Mutations of a nanobody designed against a VapC family toxin

The starting design was a 116-residue nanobody that set its three CDRs and part of its framework against helices and adjoining loops of a type II toxin-antitoxin system VapC family toxin from Sphaerotilaceae. All structures and effects on binding were computed predictions, not measurements.

Target sequence: MNVLTLDASAAAAWLLPDEASDAADLLYQQVLGQQTRLQAPGLWSWEVGNLLRMAARRGRLSDADCTQAIAQLGRAQVQLEGPPDEARMQTTLTLARQAVLTYYDASYLEQALRTGTGLATKDSALRQAALRAGVPCIPL

Starting design: EVQLVESGGGLVQAGGSLRLSCAASGSIGSILNMGWYRQAPGKQRVVVASIFSGGLIIYSNSVKGRFTISRDNAKNTVYLQMNSLKPEDTAVYYCWLVDENDNQYWGQGTQVTVSS

Folding the sequences together gives this model.
């Protein structure tokens, strides 16, 4: 069983037609087939919700498309972590500074490092930071 | 050319200890970060411990409290002290490092086998 940490940009590849890719589709099929489990900080759900809202405001998705996108995300059964305690916040803040990331992006990298997983992201800064931290990134 | 050479692996009973070391040789630039991966048979490689140039150390939950990573910058060497070993720690352990120019280096791996 493969476990990957997922950020919102990786989910966008499933939800937004203009961001689709064969690699993202393969990942989704591996998740549905239970070959791969996905996890994320609780922050992920808020980022994805905002992504859908902004896509709708910009005319990239209809309201019906957003409803279907939420159902599609539900099928992936992303395991969400609860809020960090003080120690995890301190580690994440230090990691953000040393890896030159936003705190939000560092939260994904911190979870991948702490749980020993790879990372699924299309964000170039996060991918570069993962490379420098020895965290494997899957193609998307 | 830069080479990373791991040593210290072997067979140990559960509850035992091993110390891995990894020395970088050759013409290497300033080292940014270093760490250890492991790969069990039929499984994906996973990060177990990382040490950053700024001093931050992050352990995976599977090893935290049992393993200690350290580095000796004068020798370009990273160590992994592994205590309270369990059968699930059985894997090939690889060191890695990345330099300031984003060149990545990986060792050949050293086998750690923990018998119950």
């Amino acid at each position: 069983m493969n476990v990957l940490t997922l950020d919102a940009s990786a989910a966008a590849a499933w939800l937004l037609p203009d961001e689709a890719s064969d690699a993202a589709d393969l990942l989704y099929q591996q998740v549905l087939g239970q070959q791969t489990r996905l996890q994320a900080p609780g922050l992920w759900s808020w980022e994805v919700g905002n992504l859908l809202r902004m896509a709708a405001r910009r005319g990239r998705l209809s309201d019906a498309d957003c409803t279907q996108a939420i159902a599609q995300l539900g099928r992936a059964q992303v395991q969400l972590e609860g809020p960090p305690d003080e120690a995890r916040m301190q580690t994440t803040l230090t990691l953000a500074r040393q890896a030159v990331l936003t705190y939000y992006d560092a939260s994904y990298l911190e979870q991948a490092l702490r749980t020993g997983t790879g990372l699924a992201t299309k964000d170039s800064a996060l991918r570069q930071a993962a490379l420098r931290a020895g965290v494997p990134c899957i193609p998307l | 050319e830069v080479q990373l050479v791991e040593s210290g692996g072997g067979l140990v009973q559960a509850g035992g200890s091993l110390r891995l070391s990894c020395a970088a040789s050759g013409s290497i630039g300033s080292i940014l970060n270093m760490g250890w991966y492991r790969q069990a048979p039929g499984k994906q490689r996973v990060v177990v411990a990382s040490i950053f140039s700024g001093g931050l150390i992050i352990y995976s939950n599977s090893v935290k409290g049992r393993f200690t990573i350290s580095r000796d910058n004068a020798k370009n060497t990273v160590y992994l002290q592994m205590n309270s070993l369990k059968p699930e720690d059985t894997a090939v352990y690889y060191c890695w490092l990345v330099d300031e120019n984003d060149n990545q280096y990986w060792g050949q791996g050293t086998q750690v086998t923990v018998s119950s």

Numbering is sequential along each chain, and all mutations were in the binder. In CDR2, F52, L56 and I58 covered a largely nonpolar patch formed by target T91, T94, L95, L113 and A133. Binder N33, S50 and Y37 hydrogen bonded to the backbone of target R132, A133 and G134, respectively. In CDR3, W96 and V98 lay against target R132, and D102 formed a salt bridge with it. This design was the initial running best.

Trial 1 made Y59I, replacing a CDR2 tyrosine that grazed target L113 and R114. It was predicted to be strongly deleterious. The binder could not be placed reliably, and the ring may have supported CDR2 in a way its slight contacts did not reveal.

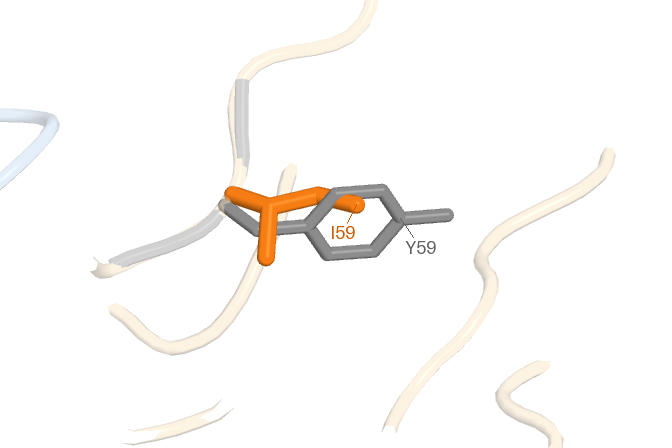
Y59I, with the old side chain gray and the new orange; target residues, blue in close-ups, are too distant to appear here. The close-ups each come from a single predicted structure, whose polar contacts are dashed; the text follows the consensus of the predictions, so the two can differ.

In trial 2, I58Y replaced the CDR2 isoleucine resting on target T91, L95 and L113. Binding was predicted to weaken greatly. No dependable pose emerged, possibly because tyrosine was too large or polar for a site fitted by a compact aliphatic group.

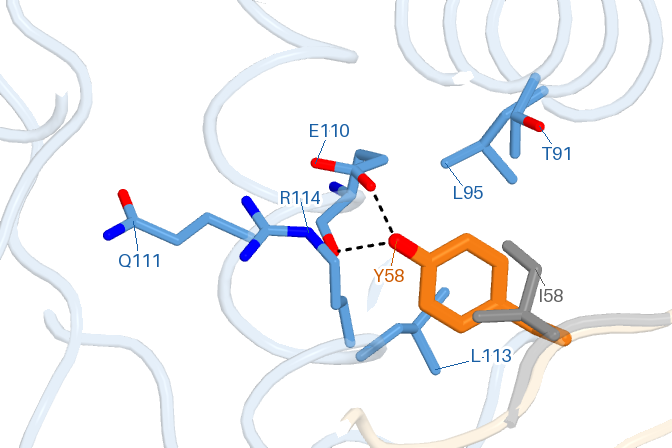
I58Y among target T91, L95, L113 and R114.

Trial 3 tested G55L at a CDR2 glycine in marginal contact with target Q98. The mutation was predicted to weaken binding. Leucine added no contact, while binder S50 lost its hydrogen bond to target A133 and binder I58 left target L95. Losing glycine's backbone freedom may have shifted the loop.

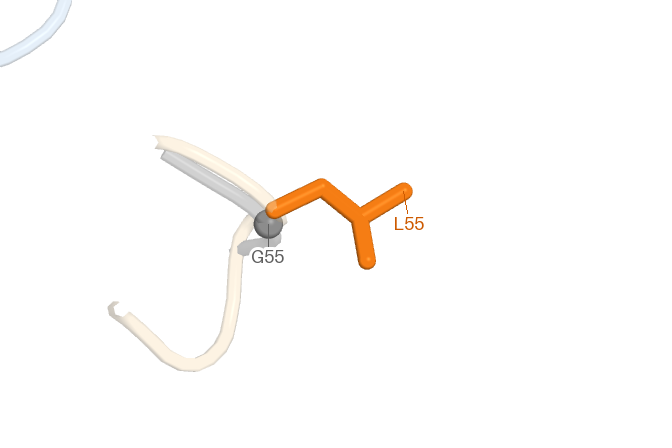
G55L, with no target residue near enough to draw.

Trial 4 combined L32A+I58Y. L32 in CDR1 had brushed target R132, and binder I58 had covered target T91, L95 and L113. The pair was predicted to be strongly deleterious and gave no reliable complex. I58Y had done the same alone, so the alanine's effect remained unknown.

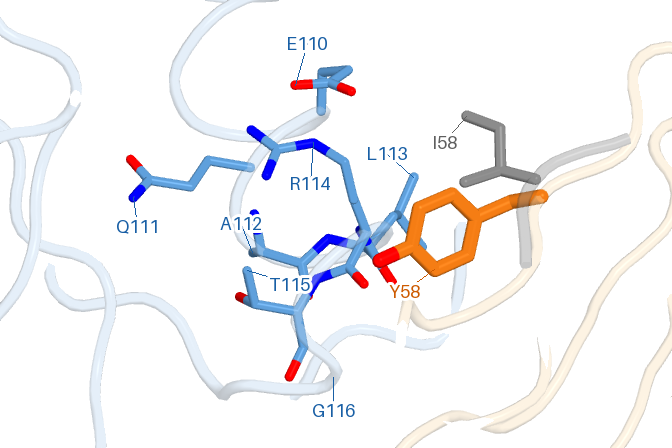
I58Y near target L113 and R114, with the variant laid onto the earlier design's pose.

In trial 5, I58F put phenylalanine where isoleucine had met target T91, L95 and L113. It was predicted to weaken binding severely, and the pose became uncertain. Since phenylalanine lacks tyrosine's hydroxyl, ring size or shape was a likelier shared cause than polarity.

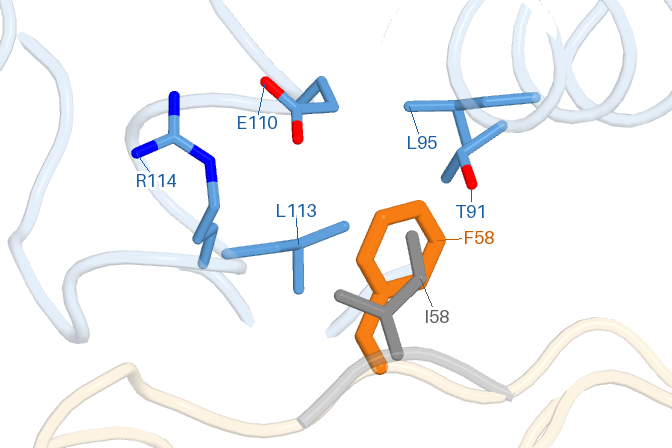
I58F beside target T91, L95 and L113.

Trial 6, G54L+I58P, changed the same isoleucine and a CDR2 glycine that skimmed target Q98. A large loss of binding was predicted, with no trustworthy placement. Both mutations restrict the backbone and could have distorted CDR2, but their effects were not separated.

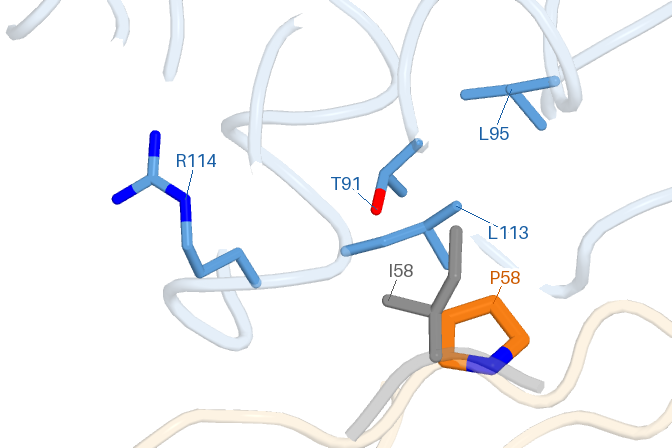
I58P with target T91, L95, L113 and R114.

Trial 7 introduced F52L at the CDR2 ring spanning target L95, L113 and A133. This was predicted to be deleterious. Leucine reached only target A133, binder S50 lost its hydrogen bond, and binder I58 lost contact with target L95. The broad ring probably both filled the patch and positioned its neighbours.

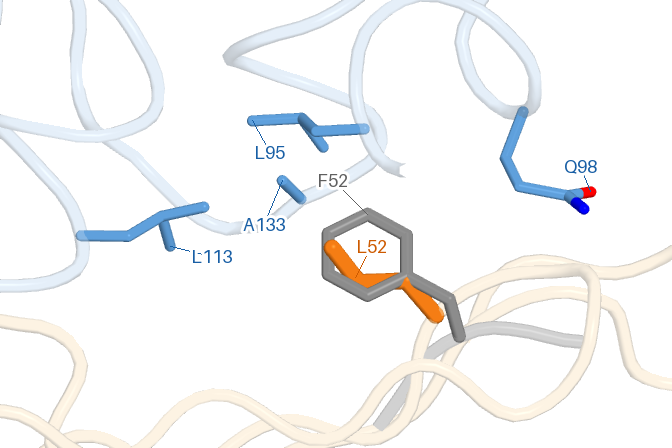
F52L facing target L95, Q98, L113 and A133.

In trial 8, Y59M replaced the tyrosine at the edge of target L113 and R114. The change was predicted to be strongly deleterious, leaving the complex unresolved. A flexible nonpolar chain apparently substituted for tyrosine no better than a branched one.

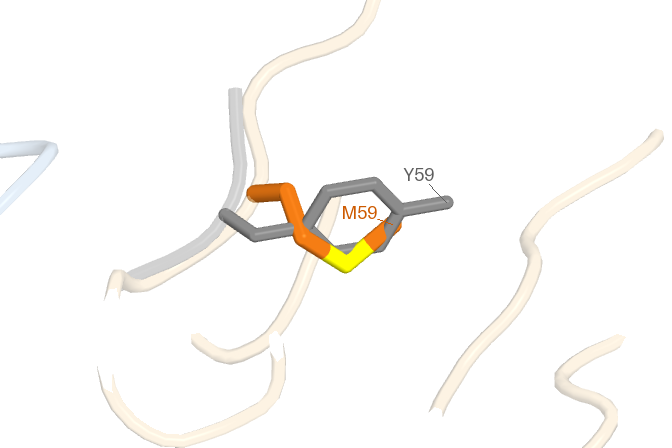
Y59M, with no target residue within drawing distance.

Trial 9 made L56N+W96S. L56 in CDR2 had rested on target T94 and L95, and W96 in CDR3 on target R132, A133 and G134. Binding was predicted to weaken sharply, and no reliable pose was found. Smaller polar side chains removed nonpolar surface at two sites, and either loss could have been responsible.

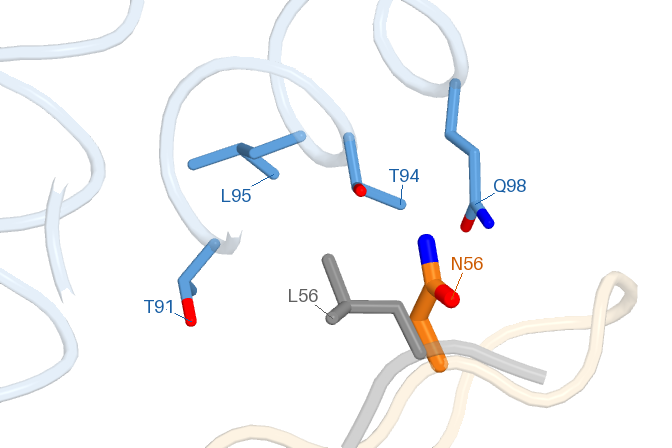
L56N near target T94, L95 and Q98, with the variant superimposed on the earlier design's pose.

Trial 10 paired L32M+Q104K, changing the CDR1 leucine that brushed target R132 and a CDR3 glutamine lying against target L131. The pair was predicted to be beneficial and became the running best. Binder M32 had no persistent target contact, and K104 only grazed target R132. Target Q98 gained packing from binder F52 and a hydrogen bond from the backbone of binder L56, while binder Y37 released target G134 and binder D102 lost its hydrogen bond to target Q128. The binder may have settled toward target Q98, although neither mutation could be credited alone.

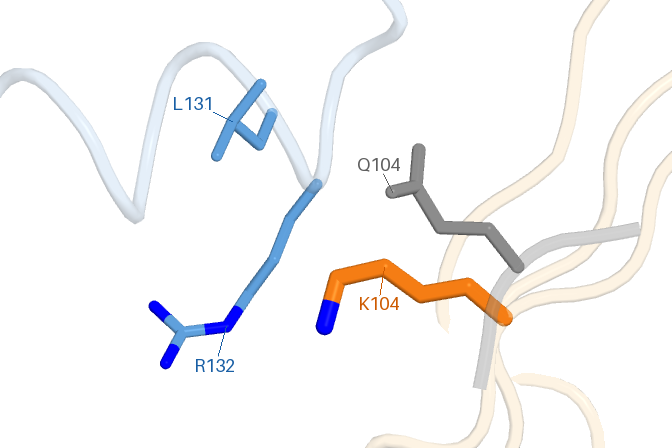
Q104K beside target L131 and R132.

On this background, trial 11 tested Y59W at the tyrosine that had lightly touched target L113 and R114. It was predicted to be strongly deleterious, with no dependable pose. Even another aromatic residue did not serve, suggesting a need for tyrosine's particular shape or hydroxyl.

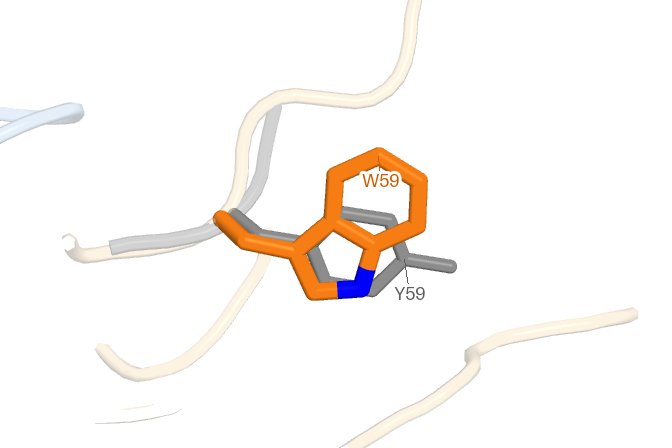
Y59W, with no target residue close enough to show.

In trial 12, S50K replaced the CDR2 serine hydrogen bonded to the backbone of target A133. The mutation was predicted to weaken binding greatly. The binder's position became uncertain, probably because a long, charged side chain could not fit where a small hydroxyl had sat.

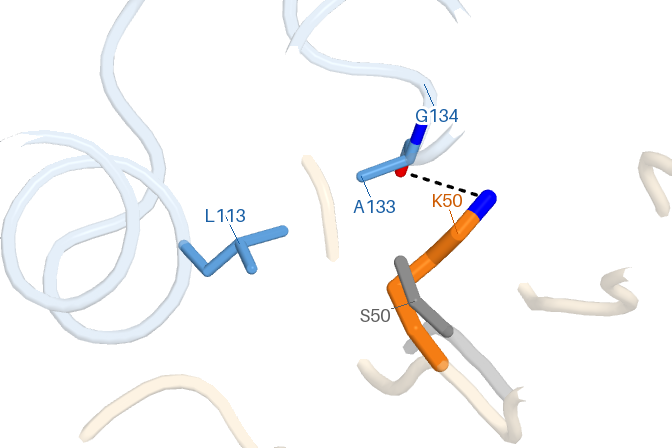
S50K near target L113, A133 and G134.

Trial 13, V98I, enlarged the CDR3 valine resting on target R132. Weaker binding was predicted. Isoleucine kept that contact, but binder F52 lost its packing against target Q98, so the extra carbon may have nudged the binder out of position.

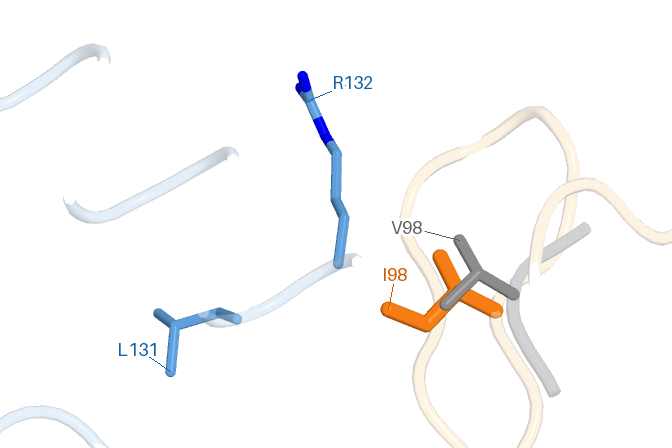
V98I alongside target L131 and R132.

Trial 14 made M34S at a CDR1 methionine with no persistent target contact. It was predicted to strengthen binding and was carried forward with L32M+Q104K. Serine made no lasting contact either, so the contacts did not explain the gain.

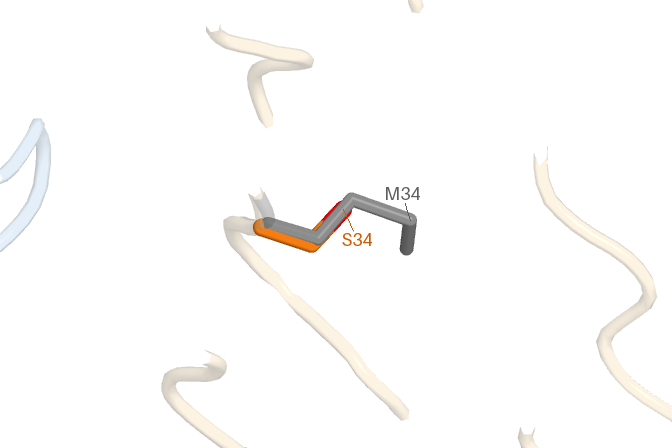
M34S, with the target too distant to draw.

In trial 15, M32N exchanged a CDR1 methionine, also without stable target contact, for a polar residue. This was predicted to be neutral, and the running best kept methionine. Asparagine likewise stayed clear of the target, consistent with a tolerant position.

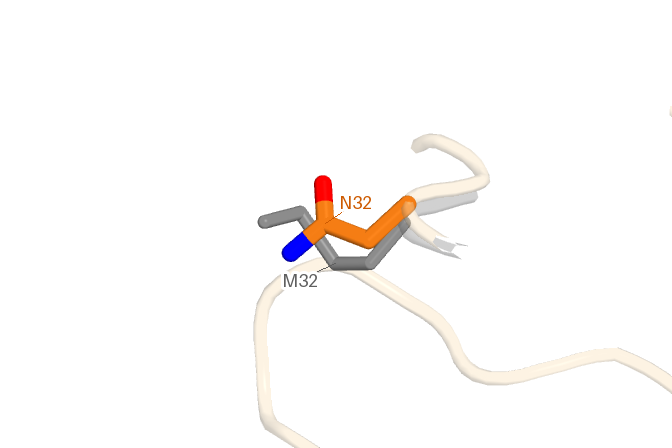
M32N, with no target residue in range.

Trial 16 introduced S53P at a CDR2 serine that skimmed target Q98. It was predicted to be beneficial and joined the running best. Proline touched that glutamine just as lightly, but binder F52 gained contact with target A99. Binder W96 traded its packing on target R132 for a hydrogen bond to that residue's backbone, while binder N33 lost its own. Proline may have held CDR2 in a favorable shape.

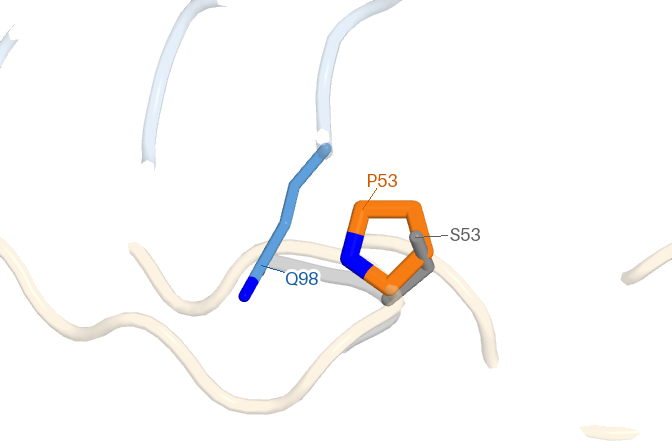
S53P next to target Q98.

Trial 17 combined G55T+K104E. In the running best, the backbone of binder G55 hydrogen bonded to target Q98, and binder K104 grazed target R132. The pair was predicted to be strongly deleterious. Threonine kept only slight contact with target Q98, binder F52 stopped packing there, and the glutamate made no lasting contact despite its opposite charge to arginine. Disturbance of the glycine turn would agree with G55L, but the charge reversal could also have contributed.

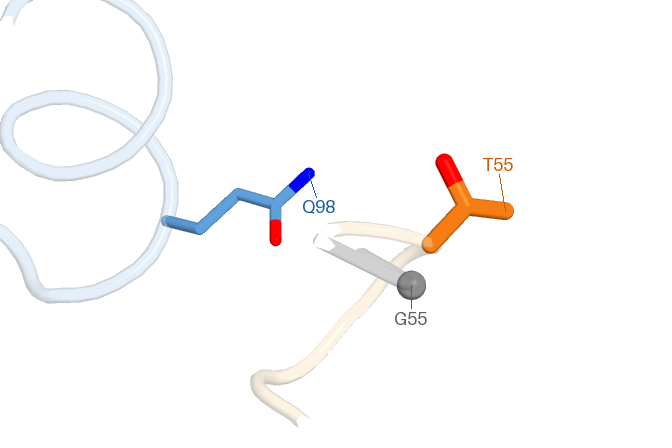
G55T beside target Q98.

The best design overall came from trial 16 and carried L32M+M34S+S53P+Q104K. It was predicted to bind far more strongly than the starting design, with a confidently modelled interface.

Final design: EVQLVESGGGLVQAGGSLRLSCAASGSIGSIMNSGWYRQAPGKQRVVVASIFPGGLIIYSNSVKGRFTISRDNAKNTVYLQMNSLKPEDTAVYYCWLVDENDNKYWGQGTQVTVSS

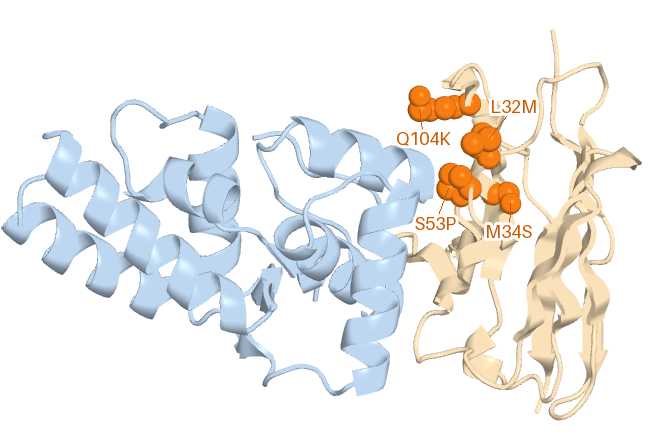
The final complex, with the target pale blue, the binder pale orange and side chains that differ from the start as orange spheres.

Against this target, the predictions favored a nonpolar CDR2 face over target L95 and L113, with an aromatic ring at binder position 52 and isoleucine at 58, flanked by a small hydrogen-bonding serine at 50 and tyrosine at 59. Near target Q98 they favored proline at 53 and glycine at 55, in a turn where binder G54, G55 and L56 all offered backbone hydrogen bonds. Around target R132 to G134, the best design kept binder W96, a compact V98 and the acidic D102, although L56 and W96 were only mutated together and D102 was untested. The predictions disfavored aromatic residues at binder position 58, leucine at 52 or 55, lysine at 50, isoleucine at 98 and every replacement tried at 59. Predicted gains came from leaving the central side chains intact and changing residues at or beyond the rim of the interface.